The target is a phosphopantetheine-binding protein from Streptosporangiales.

Target sequence: EALCGVFAQVLGLERVGVDDDFFALGGHSLLAIQLVNVIREVIGVEVRIADVFDTPTVAGLAHRIEQGRPSRPALRPMRRGQEDS

Starting minibinder sequence: SLYKYMNKDMFELLMLIAEIIKKYPKIEGMPPELFRRMEKLVKKLESGEITEEIFKKGGMSEEDVKTFEKAMNFFDKHPKEFRKYVKEVLKEQ

The predicted pose of the binder on its target:
Amino acid sequence: EALCGVFAQVLGLERVGVDDDFFALGGHSLLAIQLVNVIREVIGVEVRIADVFDTPTVAGLAHRIEQGRPSRPALRPMRRGQEDS
Amino acid sequence: SLYKYMNKDMFELLMLIAEIIKKYPKIEGMPPELFRRMEKLVKKLESGEITEEIFKKGGMSEEDVKTFEKAMNFFDKHPKEFRKYVKEVLKEQ
Repeated sequence: EALCGVFAQVLGLERVGVDDDFFALGGHSLLAIQLVNVIREVIGVEVRIADVFDTPTVAGLAHRIEQGRPSRPALRPMRRGQEDS
Repeated sequence: SLYKYMNKDMFELLMLIAEIIKKYPKIEGMPPELFRRMEKLVKKLESGEITEEIFKKGGMSEEDVKTFEKAMNFFDKHPKEFRKYVKEVLKEQ
């Protein structure tokens, strides 16, 4: 999965393992904001900033994404009627 | 400065910290003045004085932006404790 690559890109590292902690590798709040943005752009899923702090590893976020939390209910791109552009 | 990052995700971080400040009567290790300033910011969020739209347009005062930045920096220095607070807030959601 591409999530290891996204972590590495945001952290400026060559590679990141699935159990490496984003904050232990030098991540912080502003990088976490950037991480969420890159995940959205590269992988195409919404992740809440709270999820990064709650489960800050590639494995943890991947699991959260597969279960559809938190990106499933309120942030589904399915609009009510017209604006999906 | 935080001004170039005033997007939805940053507003969600502000709201997350605000929920922590509301939930706990004090935060261990946090300067009392910072906690008090955060309480004032929380009230502005609750009253609608600061909304996501206002936040994204850079409508927070310089003082309020500094307060938010200091709170972020405090929690960045205590990441395990911040995650504990986050987990408690998420249990209610």

All structures and binding outcomes described here are computed predictions, and none has been tested by experiment.

## Variant 1: R83K

With R83K in helix 5, the binder is about as likely to bind, by the model, as the starting design, which remains the reference. Arginine forms a salt bridge with target D21 and rests against target P56. Lysine keeps the positive charge but only grazes target F53, D54 and P56. Since the salt bridge disappears at no evident cost, it probably contributes little.

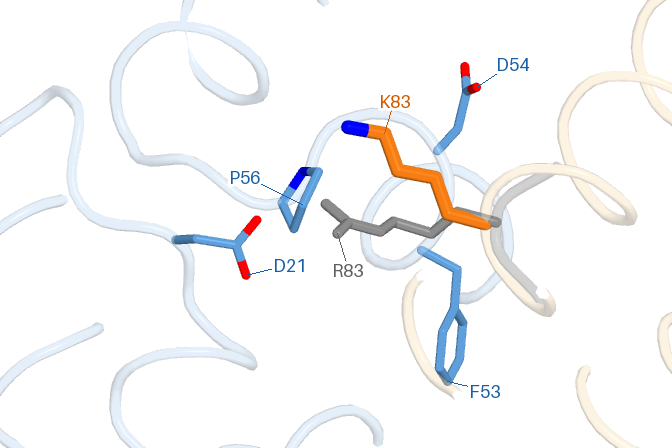
R83K beside target D21, F53, D54 and P56, with the old side chain in gray, the new one in orange and target residues in blue. The close-ups each come from a single predicted structure, whose polar contacts are dashed; the text counts only contacts that most of the models share.

## Variant 2: K8M, F82V and L90Y

Together, K8M, F82V and L90Y make binding less likely in the model. Binder position 8 has no lasting contact in either form, and the smaller V82 still reaches target F53. L90 lies against target A50 and D54, whereas Y90 keeps A50 and hydrogen-bonds to target S71.

The binder also moves. Its E12 gains a salt bridge to target R48, but its V86 leaves target F53, and its R83 and K87 lose polar contacts. Resizing the side chains of helix 5 may spoil its fit, although no single mutation can be blamed.

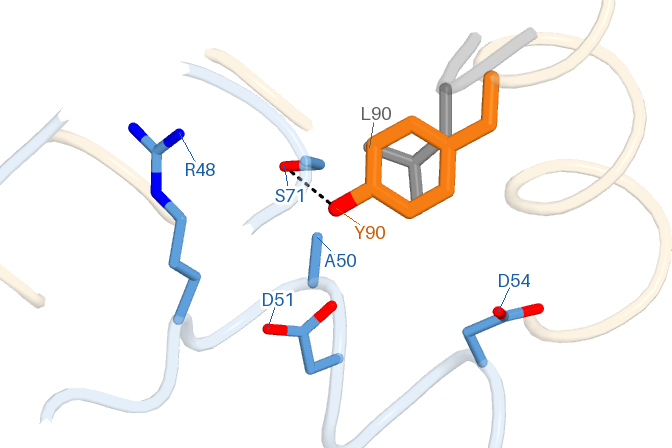
L90Y with target R48, A50, D51, D54 and S71.

## Variant 3: V42A

V42A leaves the predicted likelihood of binding essentially unchanged. This position in the binder's helix 2 makes no persistent contact with the target as valine or as alanine, so trimming it takes nothing from the interface. The reference keeps valine.

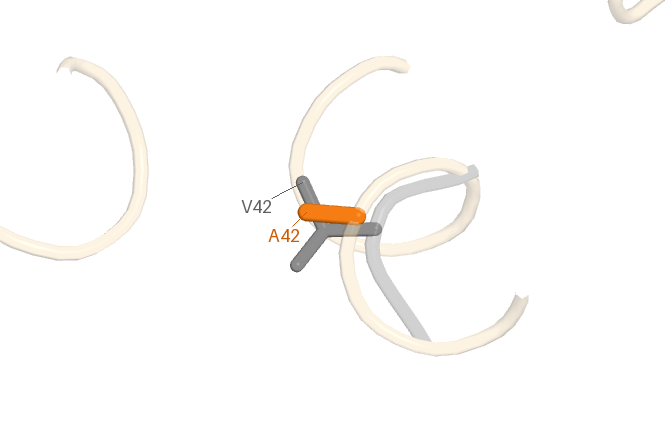
V42A in the binder, with no target residue near enough to show.

## Variant 4: D76E and K87G

The variant carrying D76E and K87G is far less likely to bind, by the model. In the reference, D76 in helix 4 nestles against target H28 and S29, hydrogen-bonding to the serine's backbone and side chain. K87 in helix 5 makes a salt bridge and a backbone hydrogen bond with target D54.

The variant cannot be placed reliably on the target, so its contacts are unknown. Glutamate's extra methylene may push the carboxylate past its partners, while glycine removes a charge and tends to destabilize helices. Either could account for the loss.

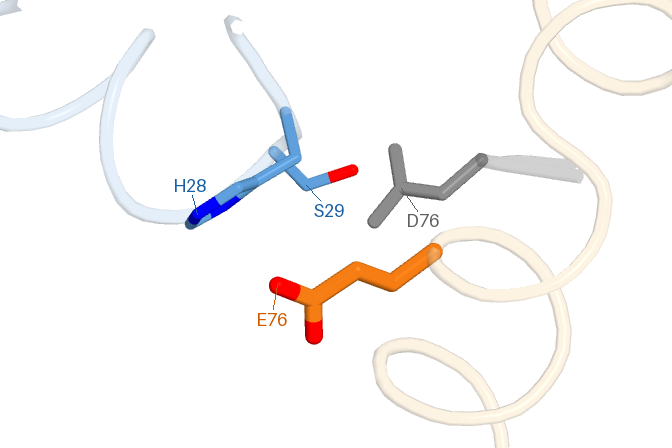
D76E with target H28 and S29.

## Variant 5: E19A

E19A makes modeled binding neither more nor less likely, and it is not carried forward. Neither side chain at this helix 1 position engages the target. Elsewhere, binder K87 trades its salt bridge and hydrogen bond with target D54 for simple packing. Those polar contacts therefore look dispensable, at least in this setting.

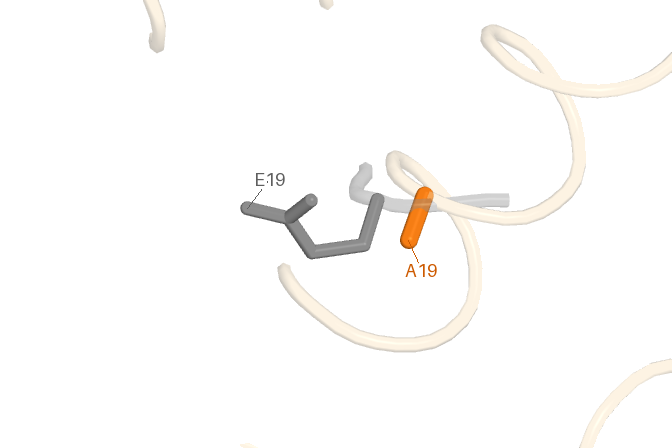
E19A in the binder, with no target residue within drawing range.

## Variant 6: L16K

L16K alone makes the design far less likely to bind in the model. The leucine, in helix 1, sits against the methyl group of target A50, and with lysine no dependable arrangement of the complex emerges. A plausible reason is that the charged amine would have to shed water to occupy a nonpolar site, and alanine offers nothing in compensation.

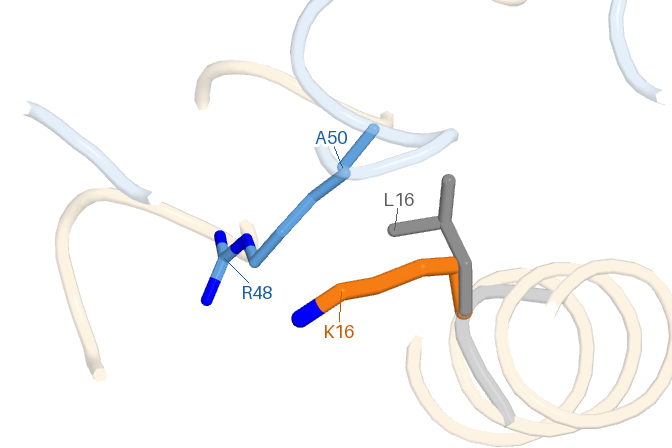
L16K near target R48 and A50, with the variant laid onto the reference pose.

## Variant 7: M10A, M15R and I54E

Combining M10A, M15R and I54E makes binding more likely, by the model, and all three pass into the new reference. Only binder position 10 touches the target steadily, and alanine there meets target I33 just as methionine does. R15 in helix 1 and E54 in helix 3 replace hydrophobic side chains with charged ones outside the contact surface.

Binder Y5 now packs and hydrogen-bonds with target Q34, and binder V86 reaches target A50. In exchange, binder D9 leaves target I33, and binder R83 loses its salt bridge to target D21. A smaller residue at position 10 may let the surfaces settle together better, but its effect cannot be separated from those of the other mutations.

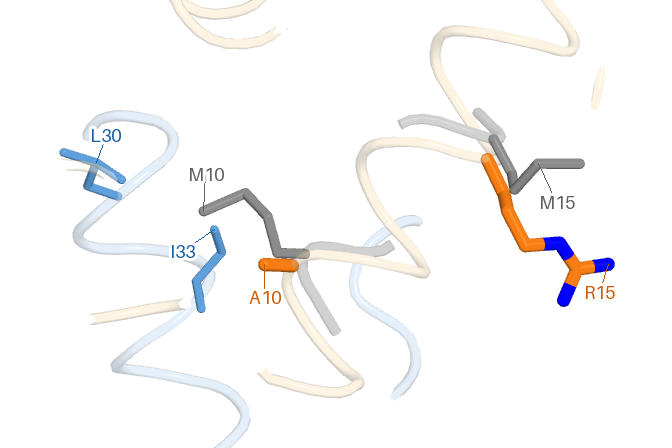
M10A and M15R with target L30 and I33.

## Variant 8: K8E and D76Y

With K8E and D76Y, predicted binding becomes far less likely, and the binder has no well-defined position on the target. In the current reference, K8 lies near the like-charged target R40 but forms a salt bridge with target E46, which a glutamate would instead repel. Tyrosine at binder position 76 puts a bulky ring where a compact carboxylate bonds to target S29. Both changes could do harm.

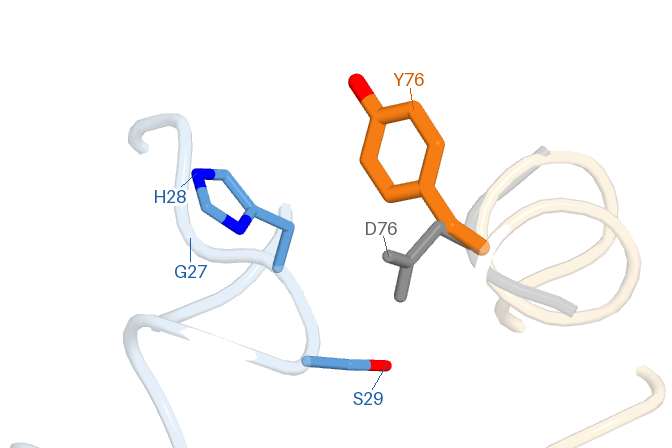
D76Y near target G27, H28 and S29, with the variant superimposed on the reference pose.

## Variant 9: D76N, L90V and Q93F

D76N, L90V and Q93F give a design that the model finds far less likely to bind, with no trustworthy complex to inspect. Asparagine preserves the size of binder D76 but removes its charge, which may weaken the hydrogen bonds to target S29. Valine has less reach than binder L90 toward target A50 and D54, and it suits a helix less well. The binder's terminal Q93 has no regular contact to lose. The share of each mutation remains unresolved.

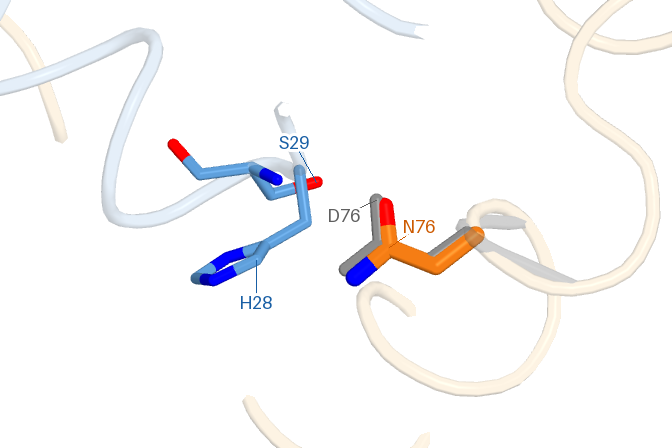
D76N near target H28 and S29, with the variant overlaid on the reference pose.

## Variant 10: D9N and R83M

Pairing D9N with R83M leaves the design far less likely to bind, by the model. N9 in helix 1 still touches target V36, but the neutral amide cannot keep aspartate's salt bridge with target R40. M83 lies against target F53 and P56, without arginine's hydrogen bond to the backbone of target D54. Binder Y5, V86 and K87 also lose contacts, while binder L13 gains one with target S29. The missing charge at position 9 is a reasonable suspect, though this pair does not isolate it.

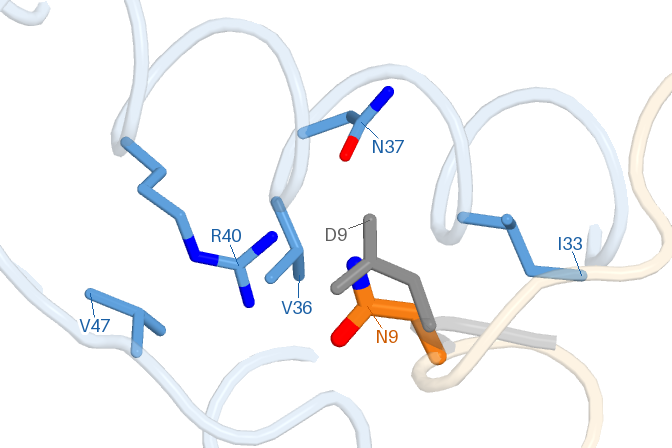
D9N with target I33, V36, N37, R40 and V47.

## Variant 11: K8R, L16F and L90F

After K8R, L16F and L90F, binding is far less likely in the model. Binder R8 reproduces lysine's interactions, and both phenylalanines still meet target A50. However, binder position 90 no longer touches target D54, and binder K87 loses its salt bridge to that residue. These modest differences do not fully explain so large a decline. The rigid rings may simply fit around target A50 less well than leucines do.

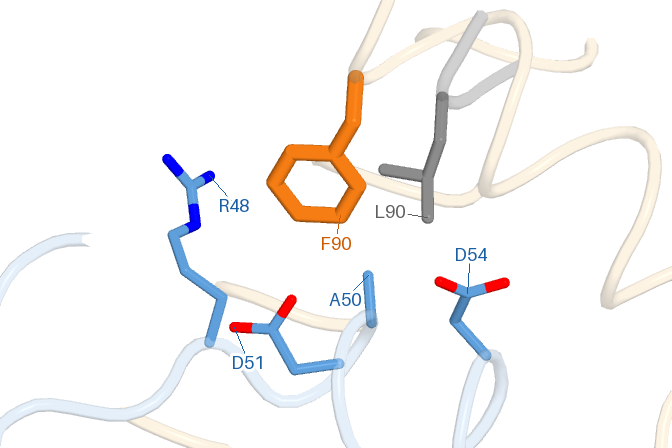
L90F with target R48, A50, D51 and D54.

## Variant 12: K4P and I21V

K4P and I21V yield a variant that is more likely to bind, by the model, and it becomes the reference. Neither position, one in the binder's opening loop and the other in helix 1, holds a target contact before or after, so the contacts do not explain the gain. Proline restricts the backbone and might steady the neighboring binder Y5, but this is conjecture.

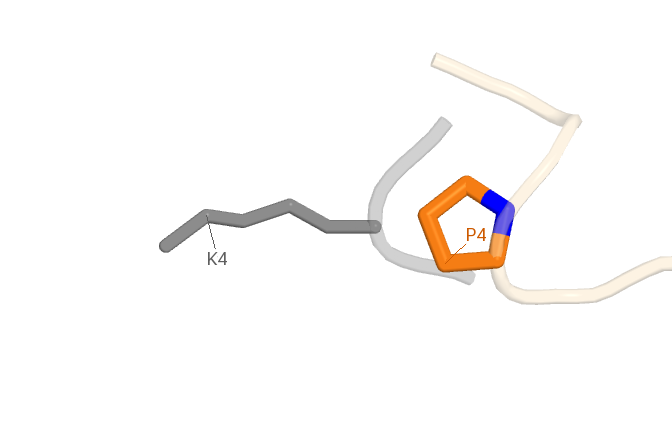
K4P in the binder, with no target residue close enough to appear.

## Variant 13: E46L, E53P and D76Q

The binder mutations E46L, E53P and D76Q make predicted binding far less likely. Q76 still touches target H28 and bonds to the backbone of target S29, but it loses the hydrogen bond to the serine's side chain. P53, like the glutamate it replaces, stays off the target, though proline could disturb helix 3.

The binder shifts, bringing its L46 against target M78 and R79 and its R15 against target L75, R76 and M78. Meanwhile, helix 5 gives up contacts with target A50 and D54. The new contacts apparently fail to compensate for those lost at the original site.

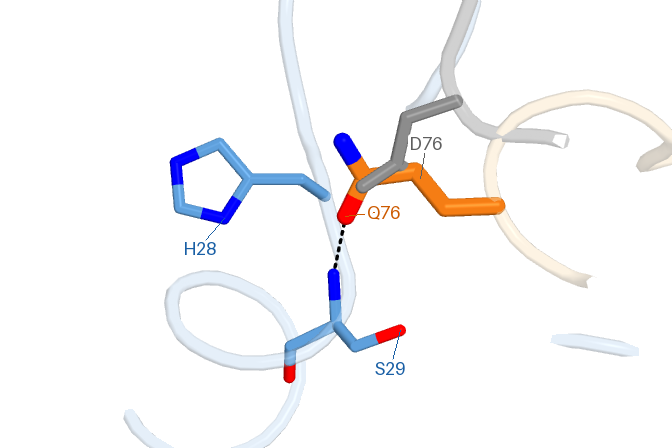
D76Q with target H28 and S29.

## Variant 14: D9S

On its own, D9S makes the design less likely to bind, according to the model. Serine fits against target I33 and V36 but cannot form aspartate's salt bridge with target R40. Binder K8 is no longer close to that arginine, yet any relief of repulsion is evidently insufficient. Taken with the variant containing D9N, this suggests that position 9 needs a negative charge as well as a good fit.

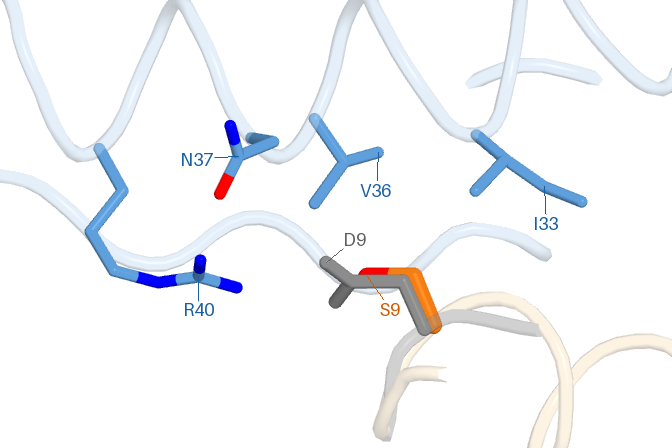
D9S with target I33, V36, N37 and R40.

## Variant 15: S1H, K8D and F82Y

A design with S1H, K8D and F82Y is far less likely to bind, by the model. Binder position 1 only brushes target L30 in either form, and D8 loses lysine's salt bridge with target E46. Y82 keeps phenylalanine's contact with target F53 and adds a hydrogen bond to target S29.

The binder is displaced, so that its E12 engages target R48 and I49 while its A10 and V86 leave target I33 and A50, respectively. The charge reversal or the added hydroxyl may drive this movement. An extra hydrogen bond need not improve an interface as a whole.

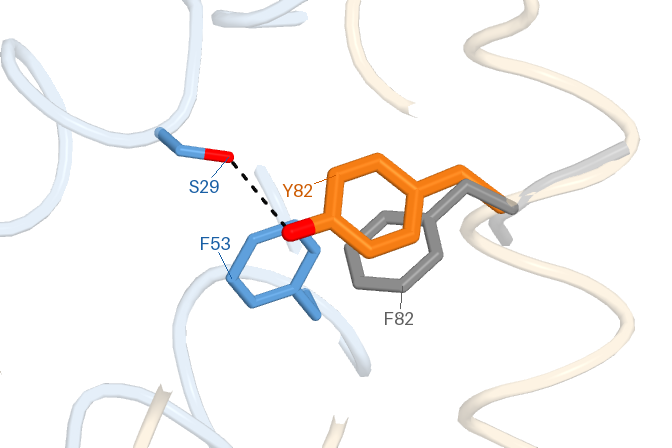
F82Y near target S29 and F53, with the reference binder laid onto the variant's pose.

## Variant 16: P79M

P79M makes binding more likely in the model and is kept. Proline at this helix 5 position has no sustained contact with the target, whereas methionine's long, flexible side chain reaches the rings of target F23 and F53. Binder R83 also gains packing and a backbone hydrogen bond with target F53. Covering this aromatic patch probably explains the gain, and removing a proline from the helix may help too.

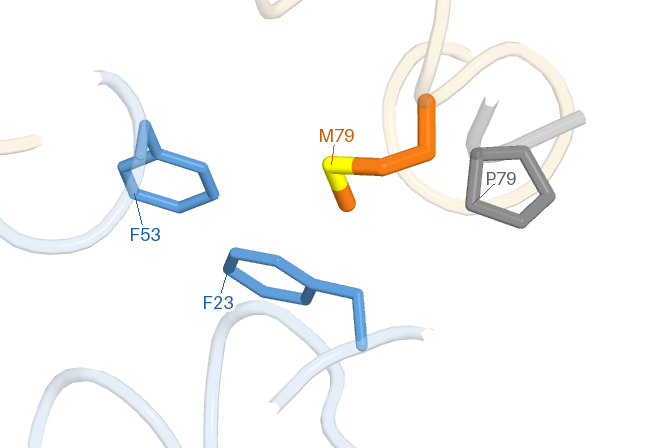
P79M with target F23 and F53.

## The resulting design

Variant 16 is the best design overall and is predicted to be far more likely to bind than the start. It carries K4P, M10A, M15R, I21V, I54E and P79M.

Final sequence: SLYPYMNKDAFELLRLIAEIVKKYPKIEGMPPELFRRMEKLVKKLESGEITEEEFKKGGMSEEDVKTFEKAMNFFDKHMKEFRKYVKEVLKEQ

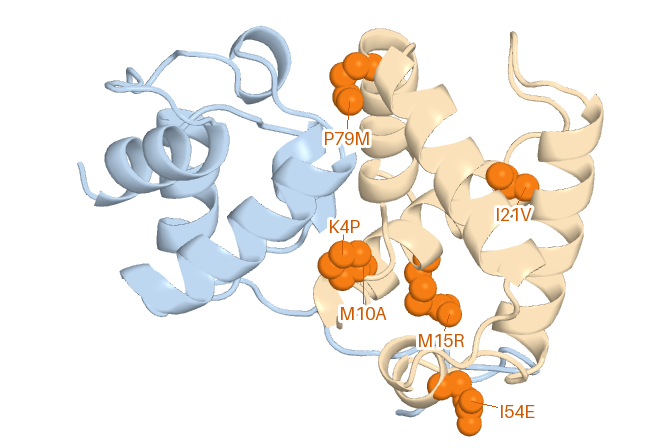
The whole final complex, with the target in pale blue, the binder in pale orange and side chains that differ from the start as orange spheres.

## What the target wants from a binder

The predictions favor a closely fitted nonpolar center. Binder A10 and L13 meet target I33, with L13 extending to target I49. Binder L13, M79, F82 and V86 gather around target F53, and the methionine also covers target F23. Beside target A50, leucines are favored at binder positions 16 and 90.

Around this center, the predictions favor aspartate at binder position 9, facing target R40, and at position 76, bonded to target S29. Every variant that replaces D76 fares far worse, although each carries other mutations. Binder Y5, K8 and K87 add polar contacts with target Q34, E46 and D54, respectively, while binder position 83 tolerates lysine in the starting design.

The clearest things to avoid are lysine at binder position 16 and loss of the negative charge at position 9. With less certainty, the predictions also disfavor aromatic rings at position 90 and combinations that gain new contacts by pulling helix 5 out of its fit against target A50, F53 and D54.